# Nanobody replacements against a YscE family needle protein

The target is a type III secretion system needle protein of the YscE family from Tibeticola, possibly a single domain of it.

Target sequence: MHPTIDLPAQATQPGPTSVTTASDIPKLIAALEGCLHPRAQRLRACLEREPQGAELERVRIEVLGLLTLSFGRREALRRLE

Starting nanobody, numbered sequentially like the target: QVQLQESGGGLVQAGGSLRLSCAASGSISNFLSMDWDRQAPGKQRELVATIRRDGRTAYADSVKGRFTISRDNAKNTVYLQMNSLKPEDTAVYYCNALGFNDDGRLPRYWGQGTQVTVSS

Here is the predicted structure of the unmutated complex.
Amino acid sequence: MHPTIDLPAQATQPGPTSVTTASDIPKLIAALEGCLHPRAQRLRACLEREPQGAELERVRIEVLGLLTLSFGRREALRRLE
Amino acid sequence: QVQLQESGGGLVQAGGSLRLSCAASGSISNFLSMDWDRQAPGKQRELVATIRRDGRTAYADSVKGRFTISRDNAKNTVYLQMNSLKPEDTAVYYCNALGFNDDGRLPRYWGQGTQVTVSS
Repeated sequence: MHPTIDLPAQATQPGPTSVTTASDIPKLIAALEGCLHPRAQRLRACLEREPQGAELERVRIEVLGLLTLSFGRREALRRLE
Repeated sequence: QVQLQESGGGLVQAGGSLRLSCAASGSISNFLSMDWDRQAPGKQRELVATIRRDGRTAYADSVKGRFTISRDNAKNTVYLQMNSLKPEDTAVYYCNALGFNDDGRLPRYWGQGTQVTVSS
């Protein structure tokens, strides 16, 4: 059985008040442009909930993996630079 | 199909330490990341720690400085070293991993969980 996972709502403002957090999320969403994999829509929705800290890192890794499947590793990394 | 099995949970006094292990049935070098999540009674499951294929780690704020995730590729095992344990760390801890399949999937594999109880 596969456990159901939701990103916790209470993570919307974890500790950091740095302005750099906002720039990461739009870049990740933009990196998914043109990705036709069905999970891309789910990952966009996750990013729109503004995950923070380690949860943002988990989503970033999933985006990298999905872009690698869709476009190859070199293009995936280029999109996330 | 990869299977993950956690071990090392149990009862420990506050201030104590515990090490969780997560053994995989196949090579863990193929995973993009391995994570520990936890779920306390009546609460939503939360990500505790993640380790990427390249070795980079990230932690929830509530455990930073107390918990360390690591892995041993030769043993196909991921660890969570938990120090300075507090009663609020009481939860079921789940190992999970993001795979990378030949058929173009990104499956997330989940273990069954191991109970950690921290007494005051």

All structures and binding outcomes here come from computation, and none has been measured.

## R108H

The binder's R108, in CDR3, forms a salt bridge with target E62 and lies against the like-charged target R58. Could R108H cost the binder some of its grip?

Prediction: Yes, the grip loosens greatly, and no reliable pose emerges. Histidine is shorter and mostly neutral, so it probably cannot maintain the bridge.

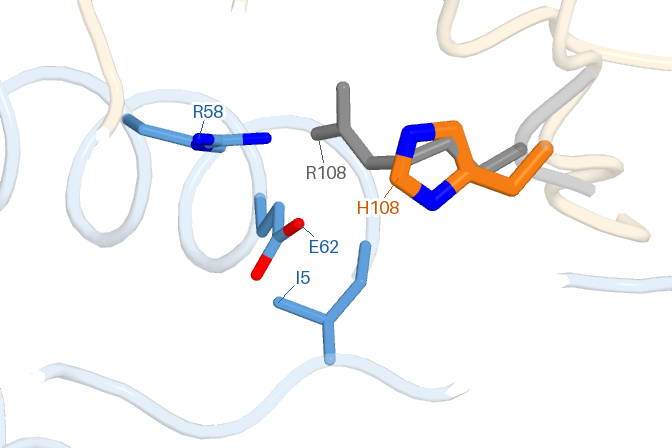
R108H overlaid on the earlier pose near target R58 and E62, with the old side chain gray, the new one orange and target residues blue. In every panel, a dashed line is a polar contact in that particular model; the discussion ignores those that don't recur across predictions.

## A58L+Y59A

In CDR2, A58 rests against target A54 and E57, while Y59 grazes A54. What does A58L+Y59A do to binding?

Prediction: It severely impairs binding, leaving the pose uncertain. Leucine may crowd a close fit, or the tyrosine ring may be missed; the pair cannot be separated.

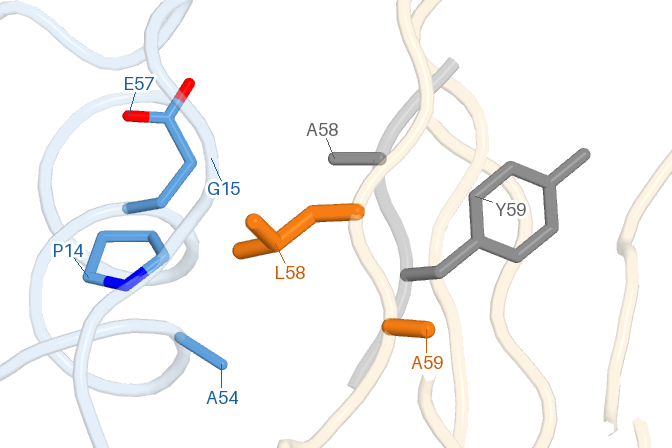
A58L+Y59A near target A54 and E57.

## D35Q+N101M

D35 in CDR1 makes a salt bridge with target R58, and N101 in CDR3 brushes target L69. True or false: D35Q+N101M would cost the binder some binding?

Prediction: True, binding is lost, and the mutant has no dependable pose. Glutamine lacks the charge that complements the arginine, a plausible cause, though methionine may contribute.

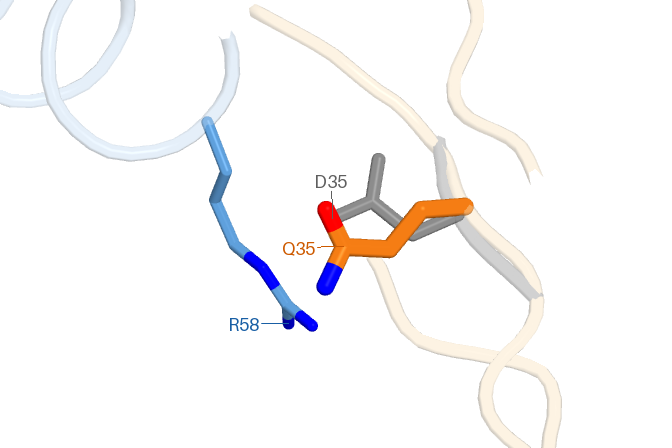
D35Q overlaid on the earlier pose near target R58.

## D35W+L98N

Besides the acidic D35, this mutant replaces L98 in CDR3, which packs against target I61 and E62. Does D35W+L98N strengthen binding?

Prediction: No, binding gets much weaker, with no trustworthy pose. Losing both a salt bridge and a hydrophobic contact could explain it.

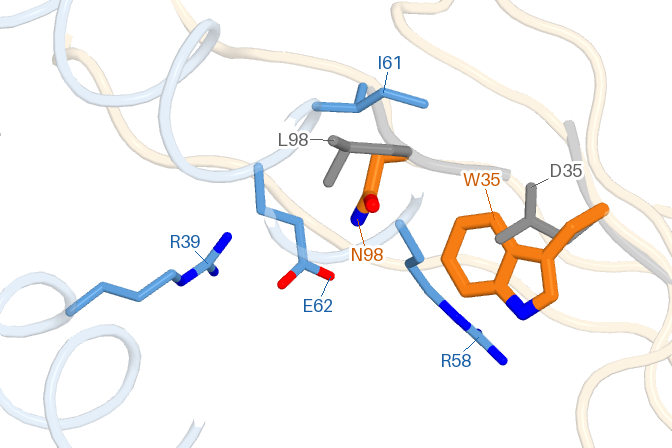
D35W+L98N overlaid on the earlier pose near target R58, I61 and E62.

## N30D+T57A

Neither N30 in CDR1 nor T57 in CDR2 touches the target consistently. Can you tell whether binding gets worse or better with N30D+T57A?

Prediction: Better, most likely. The new residues also lack steady contacts, but the binder's T50 now packs against target A54. Any benefit seems indirect, and the contacts do not reveal which replacement supplies it. Both carry forward into the best design so far.

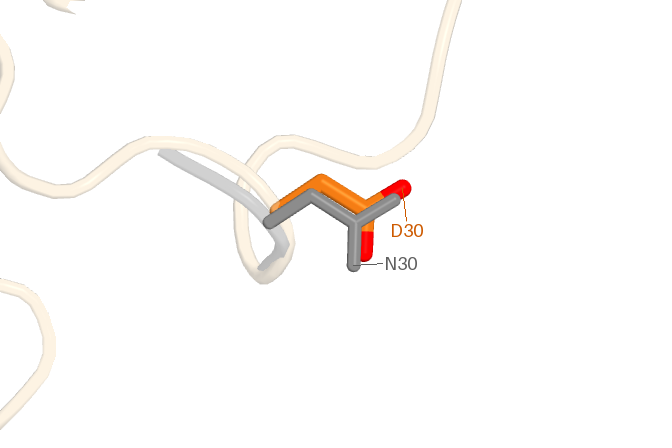
N30D, with the old binder overlaid on the new pose and no target residue close enough to draw.

## D35E+G104N

D35 pairs with target R58, while G104 in CDR3 only skims target H37 and L69. Could D35E+G104N loosen the binder's grip?

Prediction: No, the grip stays about as before. E35 keeps the salt bridge and packs against R58, and N104 skims L69. The binder's Y59 gains a backbone hydrogen bond with target A54, while its L98 and R108 stop packing on target I61 and R58, respectively. These changes may cancel, and the mutant is set aside.

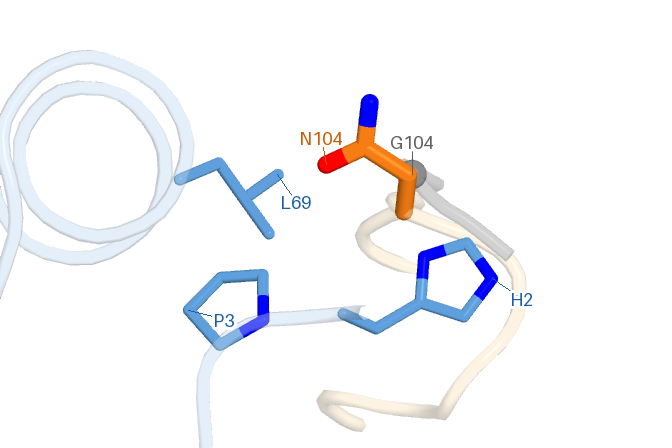
G104N near target H2, P3 and L69, with the old binder overlaid on the new pose.

## N101I+L106F

N101 now has no steady contact. L106, in CDR3, nestles against target G65, L66 and L69, and its backbone hydrogen-bonds to target R39. How does N101I+L106F affect binding?

Prediction: It impairs binding sharply, and no clear pose results. A rigid ring may fit poorly where leucine sits, although I101 could share the blame.

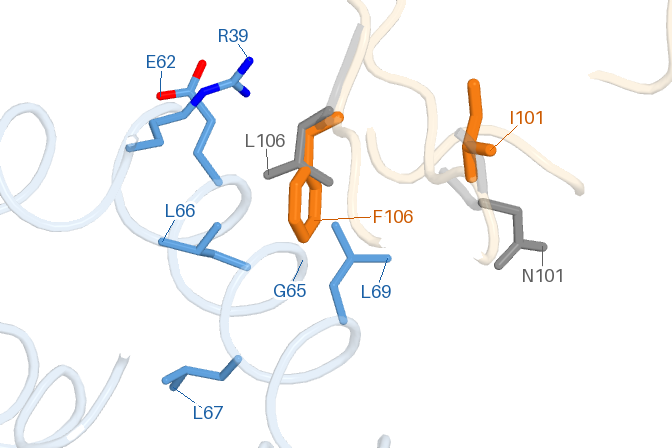
N101I+L106F overlaid on the earlier pose near target R39, G65, L66 and L69.

## Y59Q+L106I

Y59 lightly touches target G53 and A54, while L106 contacts target R39, G65, L66 and L69. True or false: Y59Q+L106I would sacrifice some binding?

Prediction: True, binding declines. The pose shifts, and Q59 merely grazes A54. I106 keeps G65 and L66 but loses L69 and the R39 hydrogen bond, and the binder's R52 stops packing on target I61. Isoleucine's branch near the backbone may disturb the loop, though Q59 may also matter.

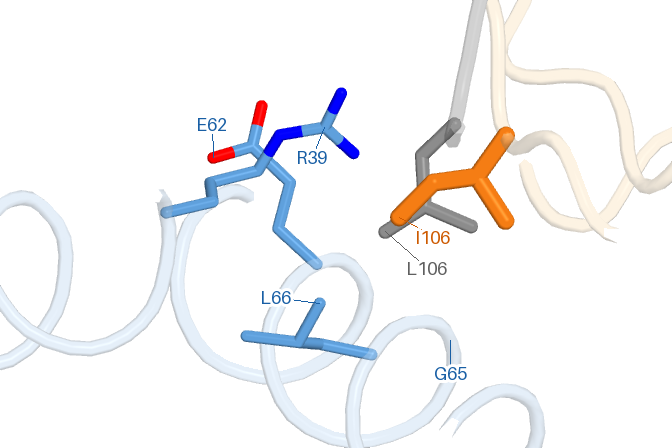
L106I near target R39, G65 and L66, with the old binder overlaid on the new pose.

## L106H

Here L106, which covers the nonpolar patch at target G65, L66 and L69, changes alone. Does L106H strengthen binding?

Prediction: No, binding gets far weaker, and the pose is unresolved. A polar ring probably suits this patch badly. Together with the phenylalanine and isoleucine mutants, this suggests that both shape and hydrophobicity count.

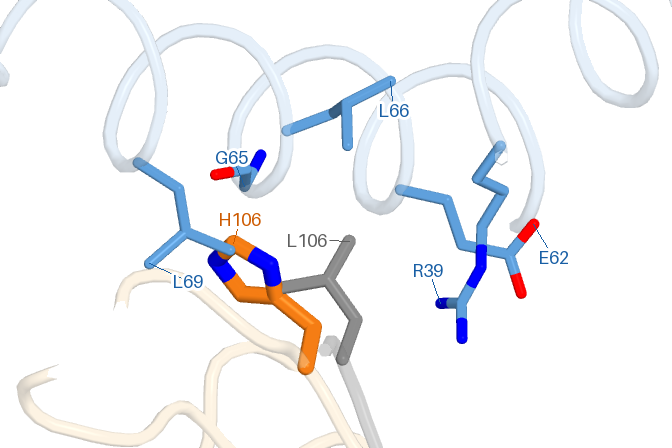
L106H overlaid on the earlier pose near target R39, G65, L66 and L69.

## S33V

The small S33 in CDR1 sits against target I61. Is binding worse or better with S33V?

Prediction: Much worse, most likely, with no credible pose. Although valine seems a natural partner for isoleucine, there may be too little room for a larger side chain.

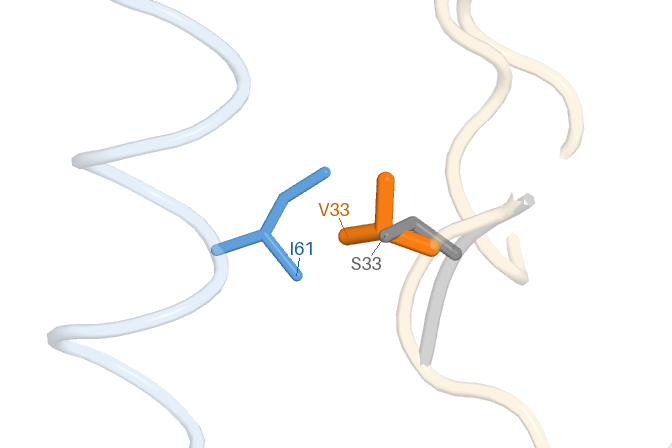
S33V overlaid on the earlier pose near target I61.

## T50A+R108N

T50 in CDR2 packs against target A54 and E57, and R108 lies along target R58 and bridges to E62. Could T50A+R108N cost the binder some grip?

Prediction: Yes, a great deal, and no firm pose is found. Like histidine, asparagine presumably lacks the reach and charge to pair with E62. Trimming T50 may add to the loss.

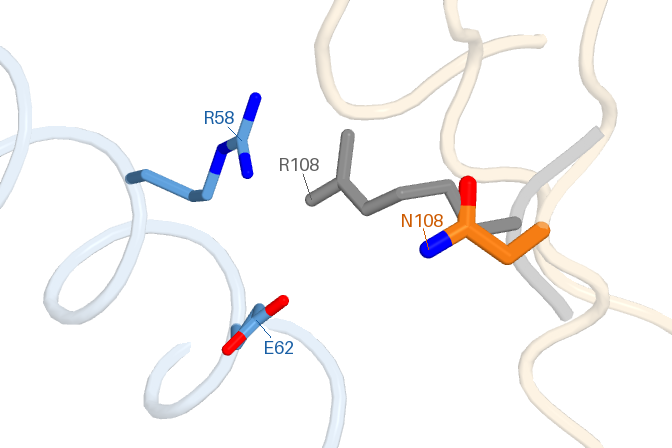
R108N overlaid on the earlier pose near target R58 and E62.

## R56Y+G104N

R56 in CDR2 has no lasting target contact, and G104 skims target H37 and L69. What does R56Y+G104N do to binding?

Prediction: It enhances binding. Y56 packs against target V19 and E57, while N104 only brushes L69. The binder's Y59 gains a backbone hydrogen bond with target A54 and its L106 packs on target R39, though its S33 loosens from target I61. The ring's new packing is a plausible cause, but R56Y is not tested alone. Both replacements join the best design so far.

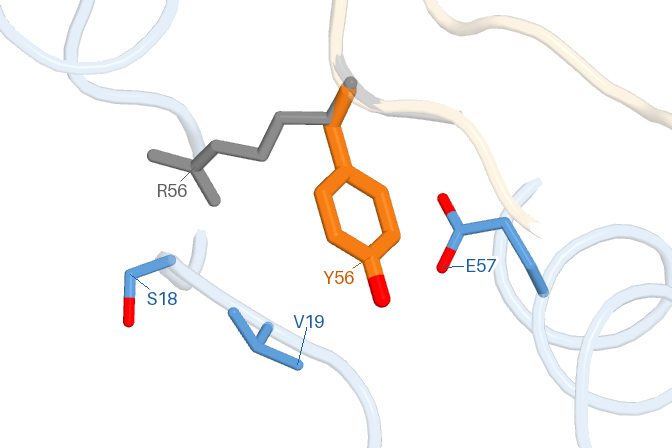
R56Y near target S18, V19 and E57, with the old binder overlaid on the new pose.

## D35E+F100I

D35 bridges to target R58, and F100 in CDR3 lies against target T68 and L69. True or false: D35E+F100I would give up some binding?

Prediction: False; binding is roughly retained. E35 preserves the bridge, and I100 packs on target G65, T68 and L69, while the binder's N96 loses its hydrogen bond to R58. Either hydrophobic residue seems adequate at position 100. Neither replacement is kept.

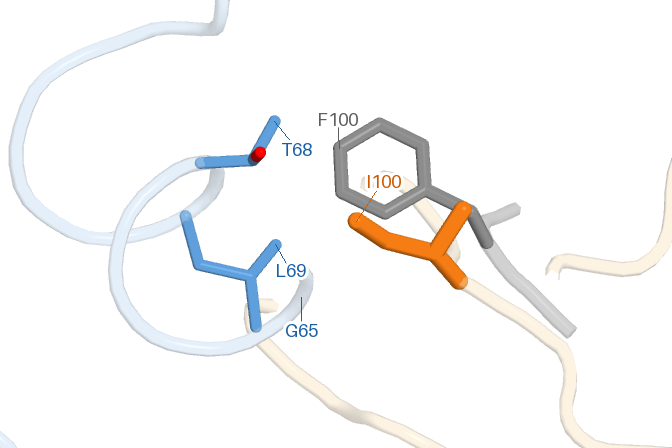
F100I near target G65, T68 and L69.

## D35E

Now D35, the partner of target R58, is lengthened on its own. Does D35E strengthen binding?

Prediction: No, binding stays about the same. E35 bridges to R58 and packs against it, but the binder loses the hydrogen bond from N96 to R58 and the packing of L98 on target I61. Charge appears to matter more than length. D35 stays.

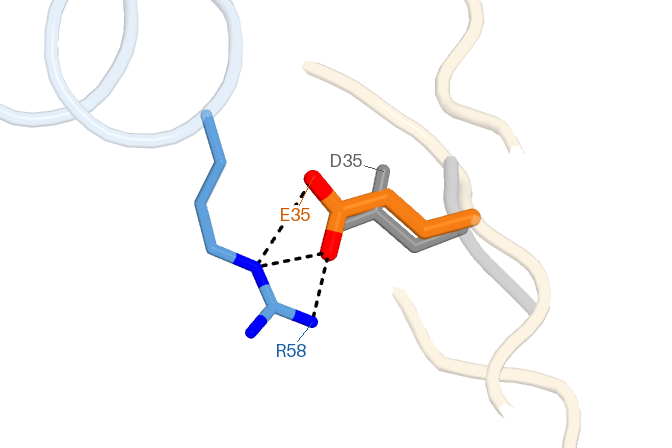
D35E beside target R58.

## S33Y+Y56H

S33 now just grazes target I61, and Y56 rests on target V19 and E57. Can you tell whether S33Y+Y56H makes binding worse or better?

Prediction: Far worse, most likely. In a different pose, Y33 hydrogen-bonds to target E57 and R60 and packs on E57 and I61, while H56 meets target S18 instead of its former partners. The bulk at position 33 may force a poorer arrangement despite these new contacts, and losing Y56 may hurt too.

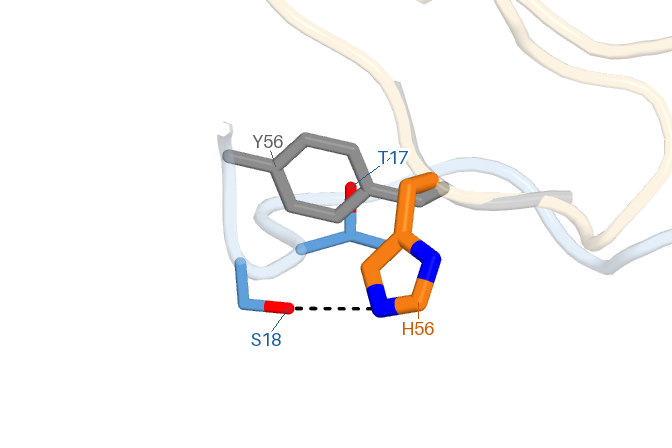
Y56H near target T17 and S18, with the old binder overlaid on the new pose.

## A58L+Y59R

The binder's A58 touches target A54 and E57, and Y59 shares a backbone hydrogen bond with A54. Could A58L+Y59R weaken the grip?

Prediction: Yes, the grip loosens. L58 keeps both contacts, but R59 loses the hydrogen bond. The binder's Y56, N96 and L106 also lose interactions with target E57, R58 and R39, respectively. Both A58L mutants also remove Y59, so either crowding or the missing tyrosine could be responsible.

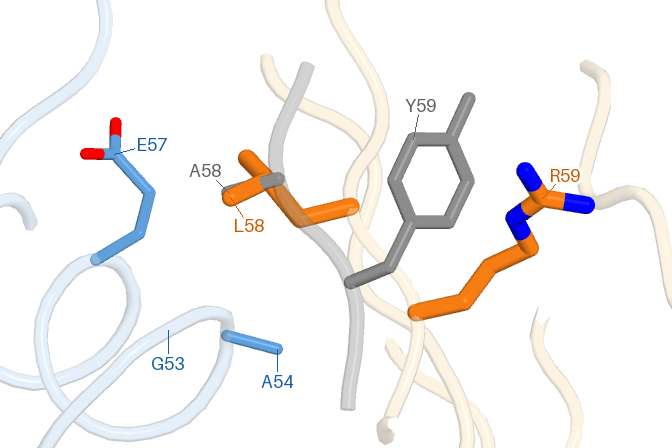
A58L+Y59R near target G53, A54 and E57.

## L98F

L98 lies against I61 and E62 on the target's helix. How does L98F change binding?

Prediction: It enhances binding. F98 touches the same two residues, while the binder's L106 stops packing on target R39. The contacts alone do not explain the gain, but a broader hydrophobic side chain may fill the space better. L98F enters the best design so far.

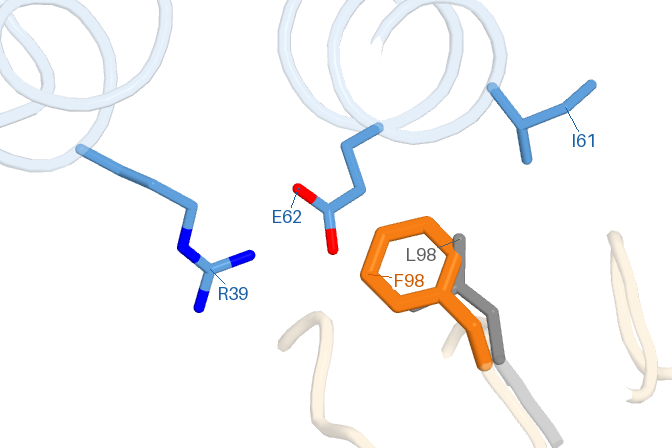
L98F near target R39, I61 and E62.

## D35Y+L106R

D35 pairs with target R58, while L106 packs on target G65 and L66 and hydrogen-bonds through its backbone to R39. True or false: D35Y+L106R would cost some binding?

Prediction: True, much binding is lost, and the pose is uncertain. Tyrosine removes a negative charge, and arginine brings a positive one to a nonpolar patch near target R39. Either could be costly.

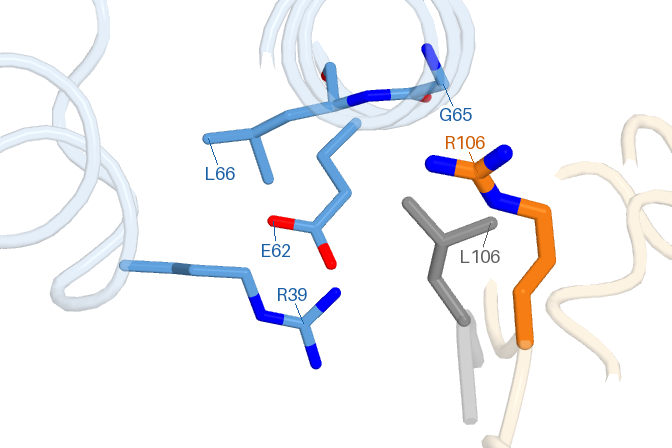
L106R overlaid on the earlier pose near target R39, G65 and L66.

## R52S

R52 in CDR2 forms a salt bridge with target E57, hydrogen-bonds to S18 and packs against E57 and I61, close to the like-charged R60. Does R52S strengthen binding?

Prediction: No, binding gets much weaker, without a reliable pose. Serine is probably too short to preserve this network, and any relief from repulsion seems insufficient to compensate.

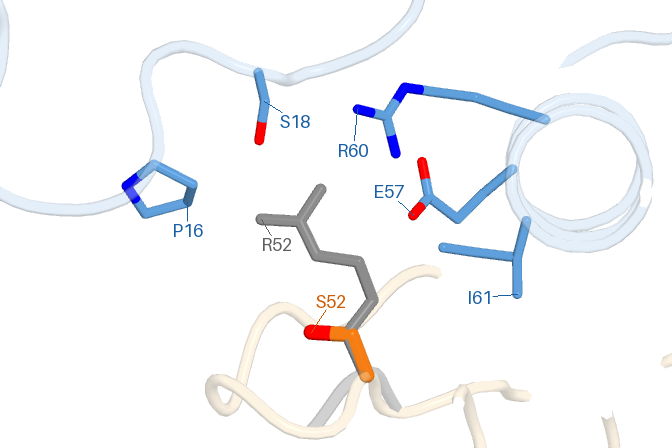
R52S overlaid on the earlier pose near target S18, E57, R60 and I61.

## The overall best design

The best design carries N30D+R56Y+T57A+L98F+G104N. It has a confidently modelled interface and is predicted to bind far better than the starting nanobody.

Final sequence: QVQLQESGGGLVQAGGSLRLSCAASGSISDFLSMDWDRQAPGKQRELVATIRRDGYAAYADSVKGRFTISRDNAKNTVYLQMNSLKPEDTAVYYCNAFGFNDDNRLPRYWGQGTQVTVSS

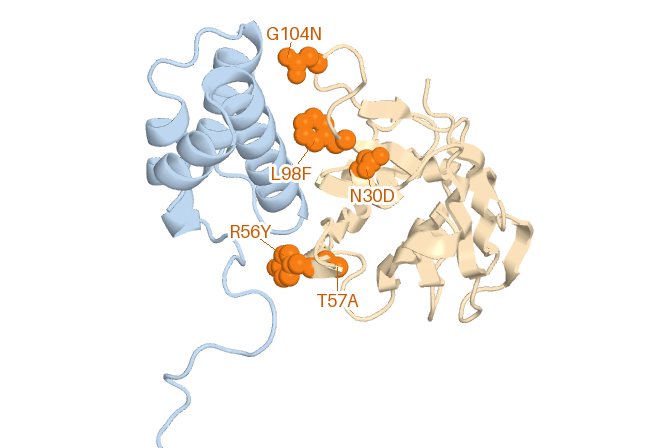
The final complex, with the target pale blue, the binder pale orange and side chains that differ from the start as orange spheres.

## What this target wants

The predictions favor complementary charges along the target's helical surface from A54 to L69. Target R58 pairs with the binder's D35 and framework D37, supported by a hydrogen bond from N96; glutamate also serves at position 35. Target E57 and E62 call for long, positive side chains, supplied by R52 and R108.

Around these pairs, the predictions favor well-fitted packing: phenylalanine at binder position 98 against target I61 and E62, phenylalanine or isoleucine at 100 against T68 and L69, and leucine at 106 against G65 and L66, with its backbone bonded to R39. The binder's Y56 appears useful beside target V19 and E57, while its L47, T50, A58 and Y59 gather around target A54.

The modelled outcomes argue against removing the acid at 35, replacing either bridging arginine, enlarging S33 or exchanging L106, even for a similar residue. They also discourage changing A58 and Y59 together. Several of these lessons rest on paired replacements, so they are less certain than those from single ones.